# Fitting an antibody to a greasy, acidic protein surface

The site posed a chemical problem: its strands and short helical stretches placed leucines and valines close to glutamates and aspartates. A binder had to cover nonpolar surface without stranding charged groups away from water. The target was a 4'-phosphopantetheinyl transferase domain-containing protein from Enterococcus, possibly just one domain of it.

Target sequence: MMDEAIIILKEQVGITTQETDWGFESVTAEREELDPTIIKVTNTDLPKLVLTHLYLYVEQESGKDFVVYFITDTTSSCEYTRGILVEGKLHWYSYGESHD

Starting antibody Fv: VH: QVQLQQSGPEDVKPGASVKISCKASGYLKSFGAYNWNWVKQSPGKGLEWLAHILLLFLIRYNPSLKSRATLTVDKSSSTVYLELRSLTSEDSSVYYCARNDGYFSKPPIAYWGQGTTVTVSS VL: DIVMTQTPSSLPVSLGDQASISCRSSQSLLLSNGENLLEWYLQKPGQSPKLLIYKASNRFSGVPDRFSGSGSGTDFTLKISRVEAEDLGIYYCFQKYETPLTFGAGTKLELK

Computed backbone of the complex, before any changes:
């Protein structure tokens, strides 16, 4: 997932990074604990319990934060959605639909 | 160098609400790059974790708050807030904000504010 | 909820003594990557808590090497090899394995 976060940030934002530039967290959550904007754009009903994979890049010059997230089942075998938050706001997401 | 400055003491009546602030200053790569926590300490009792926000993404609360609390952030002012509603005398405590040391996997809670005393009296 | 049990509740010492504080969790705090999500804090009178040890055994920056943490799973120990006056106060263990995050009840390190 780290490699995929690097690719997504480059493709969707145009920023090239290395693995050492990123922080990450993996946290089990109830779907109700997720940001409502992420839930609204999900094409699929999320199960009650999901695993959230959070990858953080902070741009040195600007201090802007970029979070690449992946929401999966608790075994990480099924991915429901992925996306990018820029400064905490949803910038891009995917599971077969595109948006701006 | 990291400093967490909390709002001043609150003296309120039962049933009221308070909103405690925690302003971050000093070295800060990004406000969103950190996990922010609130911790309560009652006289003669130990520490109780109340709430956190992880990377501006996930907010969790201790069930002991019984949905009476709201954690919010204001990135433009580098400030975290905790609002407590429907206060009782049991809410009389010192409230600390705290930040982790970094934004890599499972970083420790390392930086603490000076505490905000809340007194609920009839 | 994960219950954190600290022993003893009070630990009287003389300066220069070795001190040992135990923390037991009701569930394992060990992650699949081998890390234990257990932290130790010291709170001196009138002060905010200060981080001493994270991930059970790592000293935080600026913490003297007379402090050491050990243990894994459910049983953890904080040791102070030579107690100094500045070490007096209340020690808390803290788990970050699952919410609600929980502290032990504290161990007061005090002079005899």
């Amino acid at each position: 997932m780290m490699d995929e976060a690097i690719i997504i940030l480059k493709e969707q934002v145009g920023i090239t990074t290395q693995e050492t530039d990123w922080g990450f967290e993996s946290v089990t959550a109830e779907r109700e604990e997720l940001d409502p904007t992420i839930i609204k754009v999900t094409n699929t009903d999320l199960p009650k319990l999901v695993l959230t994979h959070l990858y953080l890049y902070v741009e040195q010059e600007s201090g802007k934060d970029f979070v690449v997230y992946f929401i999966t089942d608790t075994t990480s075998s099924c991915e429901y959605t992925r996306g990018i938050l820029v400064e905490g706001k949803l910038h891009w997401y995917s599971y077969g639909e595109s948006h701006d | 160098q990291v400093q967490l400055q909390q709002s001043g003491p609150e003296d309120v009546k039962p049933g009221a609400s308070v909103k405690i602030s925690c302003k971050a200053s000093g070295y800060l790569k990004s406000f969103g790059a950190y996990n922010w926590n609130w911790v309560k300490q009652s006289p003669g009792k130990g520490l109780e974790w109340l709430a956190h926000i992880l990377l501006l993404f996930l907010i969790r609360y201790n069930p002991s708050l019984k949905s009476r609390a709201t954690l919010t952030v204001d990135k433009s002012s580098s400030t975290v807030y905790l609002e407590l509603r429907s206060l009782t005398s049991e809410d009389s405590s010192v409230y600390y904000c705290a930040r982790n040391d970094g934004y890599f996997s499972k970083p420790p809670i390392a930086y603490w504010g000076q505490g905000t005393t809340v007194t609920v009296s009839s | 909820d994960i219950v954190m049990t600290q022993t003893p509740s009070s630990l009287p010492v003389s300066l220069g003594d070795q001190a040992s504080i135990s923390c037991r969790s009701s569930q394992s705090l060990l992650l699949s990557n081998g890390e234990n999500l257990l932290e130790w804090y010291l709170q001196k009178p009138g002060q905010s808590p200060k981080l001493l040890i994270y991930k059970a055994s790592n000293r935080f920056s600026g913490v003297p090497d007379r402090f050491s943490g050990s243990g894994s799973g459910t049983d953890f120990t904080l040791k102070i090899s030579r107690v100094e006056a500045e070490d007096l106060g209340i020690y808390y263990c803290f788990q970050k394995y699952e919410t609600p995050l929980t502290f032990g009840a504290g161990t007061k390190l005090e002079l005899k």

HC and LC mark the antibody's heavy and light chains, with numbering sequential along each chain. Each design was compared with the parent sequence, the best found up to that point. All structures and binding outcomes here were computed, and none was measured.

## Design 1: HC F57M and R60Y

In CDR-H2, HC Phe57 nestled among target Leu34, Ile38, Thr52, Leu54, Tyr69 and Leu85. HC Arg60 formed a salt bridge with target Glu33 and hydrogen-bonded to the Thr28 backbone. With F57M and R60Y, the parent sequence remained the better predicted binder. The variant could not be placed reliably; losing either the ring or the charge may have hurt.

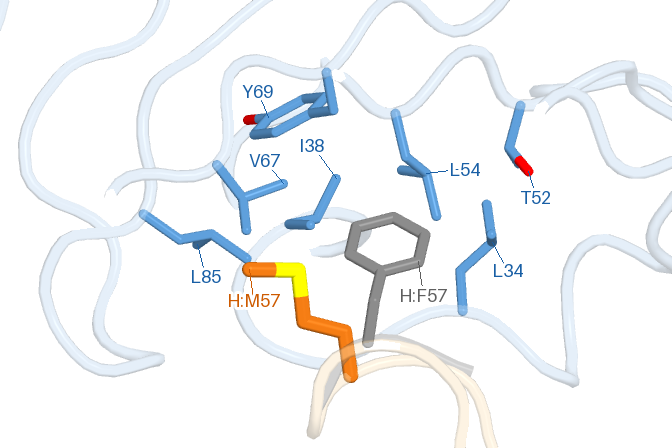
HC F57M overlaid on the earlier pose near target Leu34, Ile38 and Tyr69, with the old side chain gray, the new one orange and target residues blue. These views use one predicted model apiece and draw its polar contacts as dashes; the text follows the consensus of the predictions, so the two can differ.

## Design 2: HC L58F and R60F

These swaps put rings in place of HC Arg60 and HC Leu58, which lay against target Val27, Ala29 and Glu33. What they did was reduce predicted binding. No dependable pose emerged, but phenylalanine could not have reproduced arginine's salt bridge.

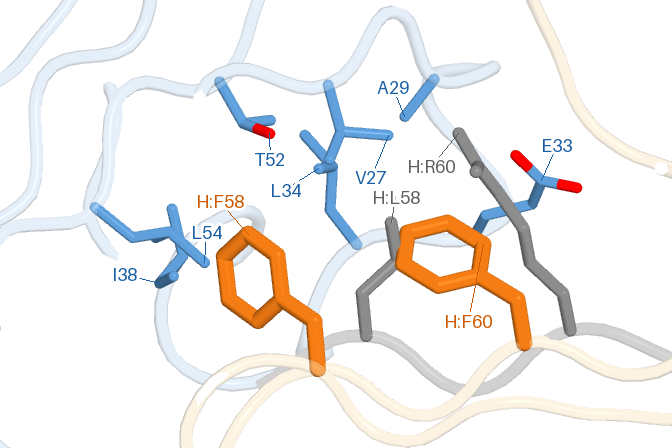
HC L58F and R60F near target Val27, Ala29 and Glu33.

## Design 3: HC K29Y and A33V

In CDR-H1, HC Lys29 grazed target Val58 and Gly63, while HC Ala33 brushed target Leu56 and Val58. The model suggested that K29Y and A33V left recognition about the same. Neither newcomer made lasting contact, probably because both sat at the interface's edge.

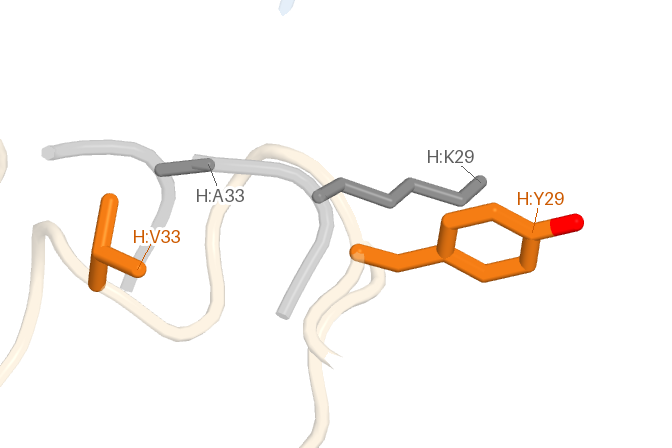
HC A33V and K29Y, with the old binder overlaid on the new pose.

## Design 4: HC L55F and S105I

HC Leu55 rested on target Leu54 and Leu56, and HC Ser105, in CDR-H3, only skimmed target Phe24. Against L55F with S105I, the parent sequence kept its predicted lead. The pose was uncertain, leaving crowding by either larger side chain as just a possibility.

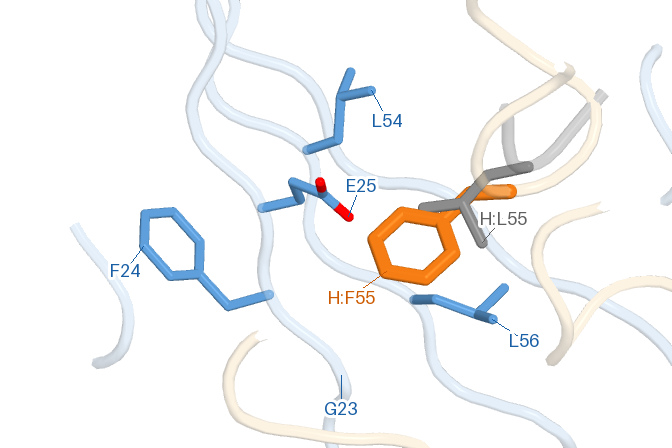
HC L55F near target Glu25, Leu54 and Leu56.

## Design 5: HC L54W and L55R

This design replaced HC Leu54, which touched target Val27, along with HC Leu55. The swaps lowered predicted binding and gave no trustworthy pose. Extra bulk, or a charge facing the target's leucines, may have been responsible.

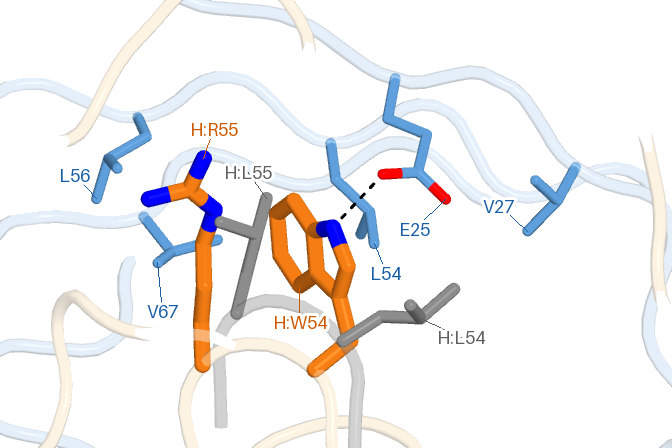
HC L54W and L55R near target Val27, Leu54 and Leu56.

## Design 6: HC L55W and L58K

Here HC Leu55 and Leu58 both gave up their largely nonpolar contacts, to tryptophan and lysine. The model suggested that this greatly hindered recognition. Although no pose was convincing, the results so far hinted that the target's leucines preferred a compact partner at HC position 55.

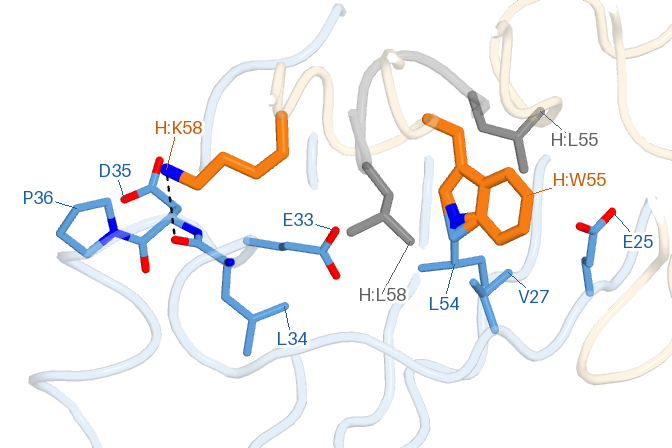
HC L55W and L58K near target Val27, Glu33 and Leu54.

## Design 7: HC S30N

HC Ser30 leaned on target Val58 and hydrogen-bonded to Asp65. With S30N, the parent sequence was roughly matched as a predicted binder and stayed in place. The asparagine merely brushed target Val58, so the lost hydrogen bond apparently mattered little.

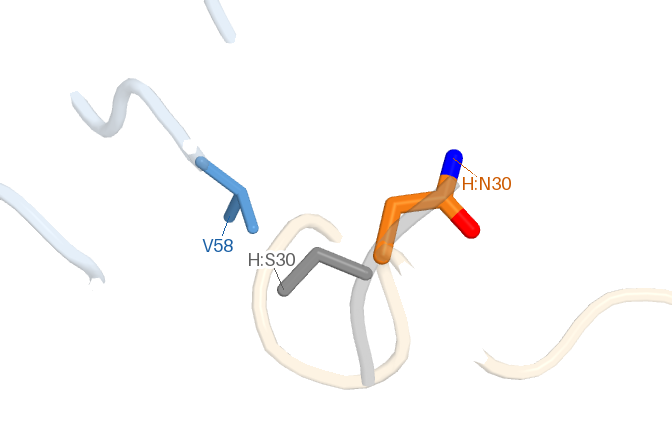
HC S30N beside target Val58, with the old binder overlaid on the new pose.

## Design 8: HC L58Y and R60W

HC Leu58 and Arg60, both beside target Glu33, became aromatics capable of hydrogen bonding. Their effect was to weaken predicted binding. Again no reliable pose was found; polar rings may have been poor substitutes for a positive charge, though the swap at HC position 58 could also have contributed.

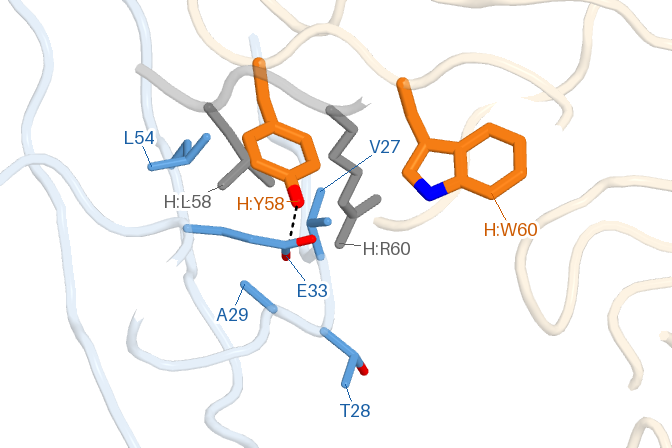
HC L58Y and R60W near target Val27, Thr28 and Glu33.

## Design 9: HC S105T

This swap added a methyl group to HC Ser105, which had scarcely reached target Phe24. The model suggested that it greatly enhanced recognition, and the design became the parent sequence.

HC Thr105 hydrogen-bonded to target Glu25 through both backbone and side chain. Its branching probably steadied the loop while preserving a hydroxyl. Elsewhere, HC Leu54 shifted from target Val27 to Leu54, HC Leu55 reached target Val67, and HC Ser30 released target Asp65.

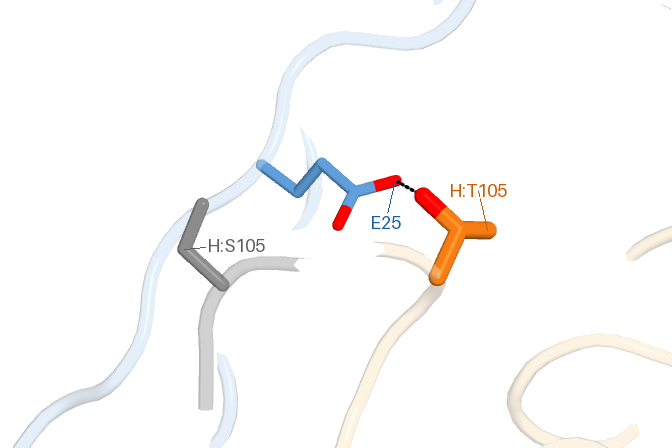
HC S105T beside target Glu25, with the old binder overlaid on the new pose.

## Design 10: HC L56E and LC N33D

HC Leu56 sat against target Gly88, whereas LC Asn33 had no consistent contact. With both made acidic, predicted binding roughly equalled that of the parent sequence, which was retained. HC Glu56 still touched target Gly88 and LC Asp33 stayed unengaged, so neither charge seemed to find a partner.

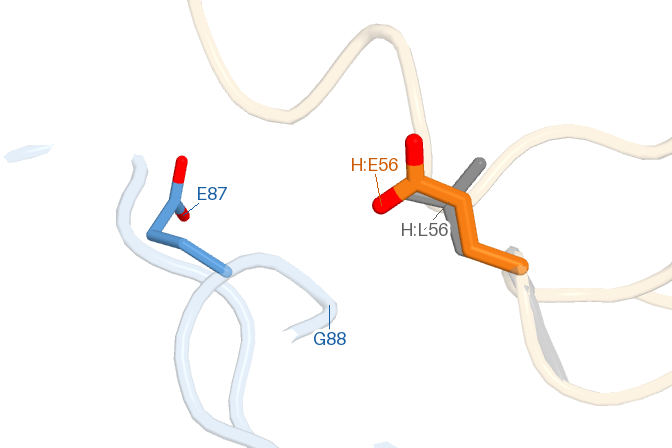
HC L56E near target Glu87 and Gly88.

## Design 11: HC L56R and Y103F

HC Leu56, beside target Gly88, became arginine, while HC Tyr103, lying on target Leu56 and Val58, lost its hydroxyl. These swaps boosted predicted binding, and both were carried forward.

HC Arg56 formed salt bridges with target Asp65 and Glu87 and hydrogen-bonded to the Glu87 backbone. HC Phe103 kept the tyrosine's contacts. Charge pairing was the likelier explanation, although this design did not separate the swaps.

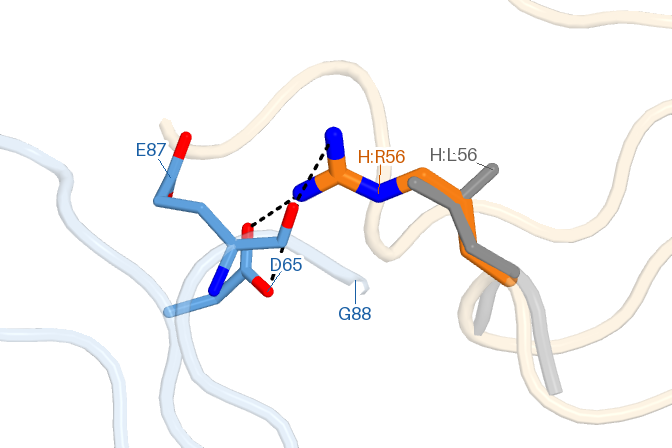
HC L56R near target Asp65, Glu87 and Gly88.

## Design 12: HC F104W and T105E

HC Phe104 spread across target Gly23, Phe24, Glu25 and Leu56, next to the HC Thr105 bonds with Glu25. The model suggested that F104W and T105E severely hindered recognition. The tryptophan hardly met target Gly23, and the glutamate lay against target Phe24 without those bonds. A poorly fitting ring or repulsion from target Glu25 could have displaced the loop.

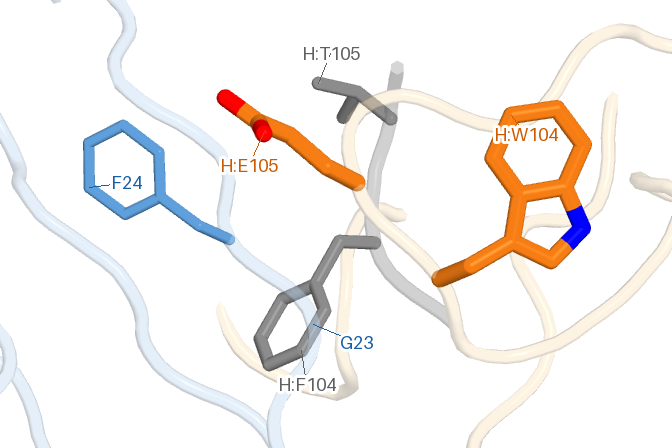
HC F104W and T105E near target Gly23 and Phe24, with the old binder overlaid on the new pose.

## Design 13: HC F103Y and T105H

This design restored the hydroxyl to HC Phe103, on target Leu56 and Val58, and replaced HC Thr105 at target Glu25. The parent sequence remained by far the better predicted binder. The tyrosine held its contacts, but the histidine settled on target Phe24 and lost the Glu25 bonds, suggesting that this position needed a small hydroxyl-bearing residue.

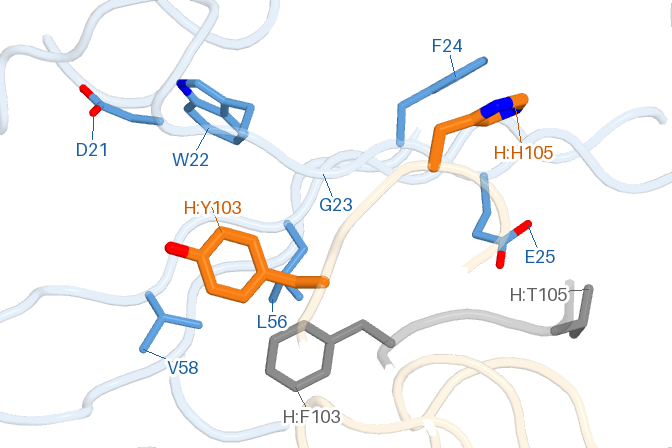
HC F103Y and T105H near target Phe24, Glu25, Leu56 and Val58.

## Design 14: HC L54Q and F57S

HC Leu54 touched target Leu54, while HC Phe57 filled its hydrophobic pocket and shared a backbone hydrogen bond with target Asp35. Making both polar sharply reduced predicted binding. Glutamine and serine only grazed the target, and the backbone bond between HC Ile59 and target Glu33 also vanished. Lost nonpolar packing probably loosened CDR-H2.

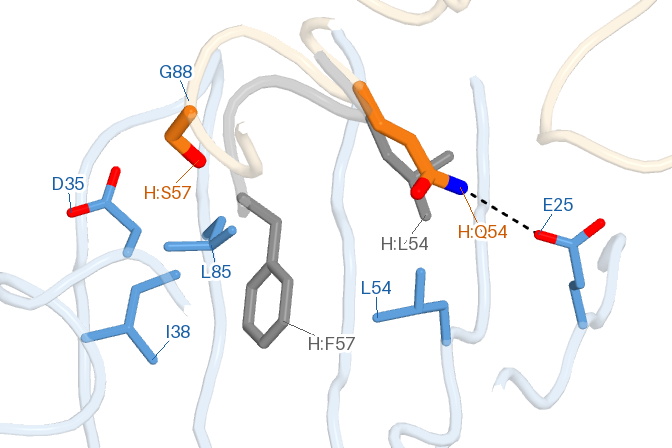
HC L54Q and F57S near target Ile38, Leu54 and Leu85, with the old binder overlaid on the new pose.

## Design 15: HC F103Y and P107I

HC Phe103, on target Leu56 and Val58, again became tyrosine, this time alongside a swap of HC Pro107, which had no persistent contact. The model suggested enhanced recognition, making this the parent sequence. The tyrosine packed as before and the isoleucine stayed off the target, so contacts did not explain the gain. Removing proline may have relaxed CDR-H3.

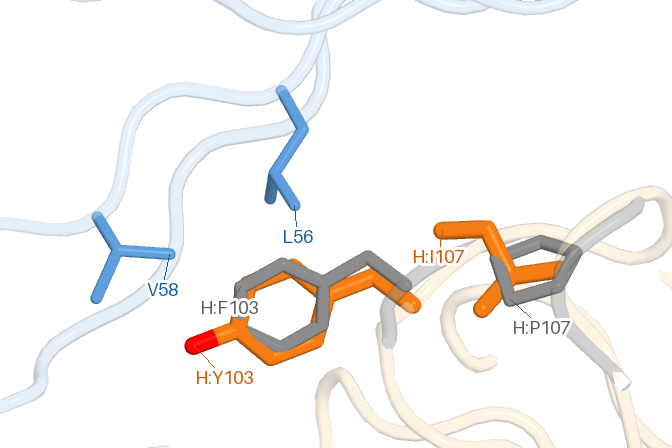
HC F103Y and P107I, with target Leu56 and Val58.

## Design 16: HC R56Y

HC Arg56 paired with target Asp65 and Glu87. After R56Y, the parent sequence was still the better predicted binder. Tyrosine packed there and hydrogen-bonded to target Asp65 but could form no salt bridges, and HC Arg60 lost its bridge to target Glu33. This lone swap supported the value of positive charge at HC position 56.

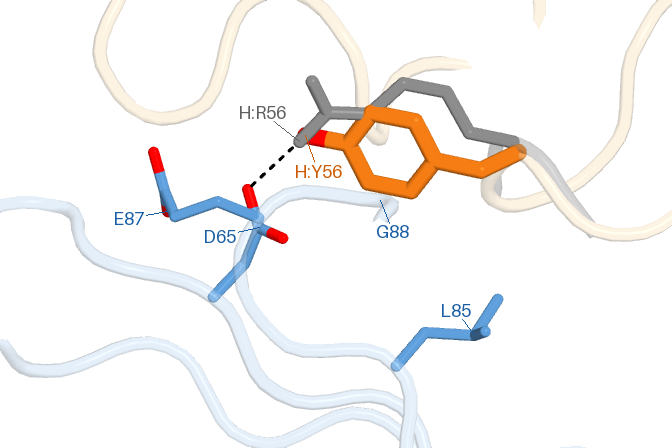
HC R56Y near target Asp65, Glu87 and Gly88.

## Design 17: HC R60G and Y103D

HC Arg60 engaged target Val27, Thr28 and Glu33, while HC Tyr103 covered target Leu56 and Val58. R60G with Y103D cut predicted binding steeply. Glycine barely reached target Glu33, and aspartate made no stable contact. Losing the salt bridge, the aromatic cover or both was the likely cause.

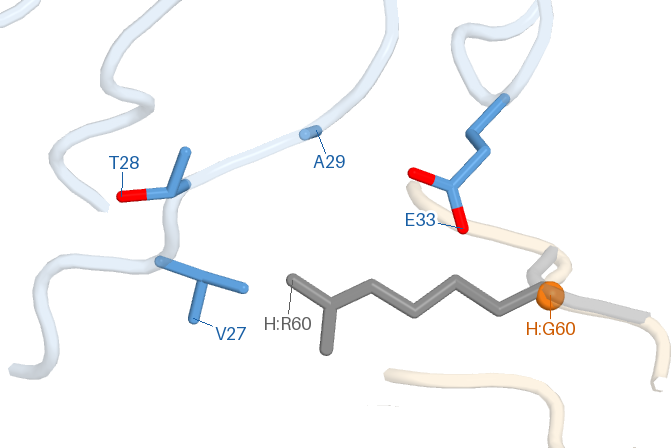
HC R60G near target Val27, Thr28 and Glu33.

## What the target wanted

Design 15 was the best overall, carrying HC L56R, S105T and P107I, with HC Tyr103 restored. It had a confidently modelled interface and was predicted to bind far better than the start.

Final sequence: VH: QVQLQQSGPEDVKPGASVKISCKASGYLKSFGAYNWNWVKQSPGKGLEWLAHILLRFLIRYNPSLKSRATLTVDKSSSTVYLELRSLTSEDSSVYYCARNDGYFTKIPIAYWGQGTTVTVSS VL: DIVMTQTPSSLPVSLGDQASISCRSSQSLLLSNGENLLEWYLQKPGQSPKLLIYKASNRFSGVPDRFSGSGSGTDFTLKISRVEAEDLGIYYCFQKYETPLTFGAGTKLELK

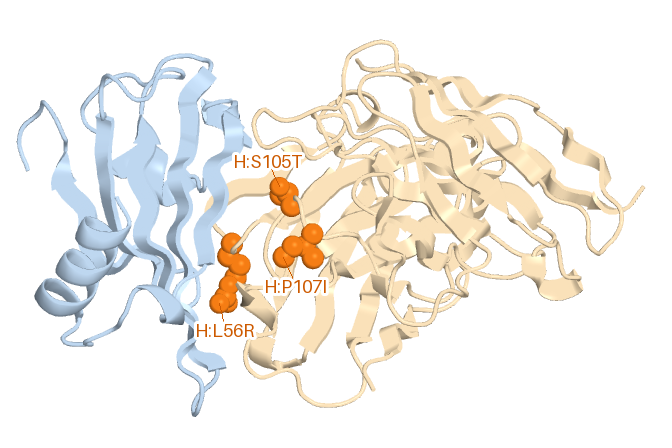
The final complex, with the target pale blue, the binder pale orange and side chains differing from the start as orange spheres.

The predictions favored a nonpolar CDR-H2 core, with HC Phe57 in the pocket around target Leu34, Ile38 and Tyr69 and leucines at HC positions 54, 55 and 58. Positive charges flanked it: HC Arg56 facing target Asp65 and Glu87, and HC Arg60 facing target Glu33.

In CDR-H3, they favored tyrosine or phenylalanine at HC position 103, HC Phe104 beside it, and the small, branched HC Thr105 at target Glu25, which HC Lys106 also paired with. HC Ile107 accompanied a gain without touching the target, while the CDR-H1 swaps mattered little.

The predictions argued against replacing either arginine, putting bulky or polar residues in the core, or installing larger side chains at HC position 105. Most of those warnings came from paired swaps, so individual blame remained uncertain.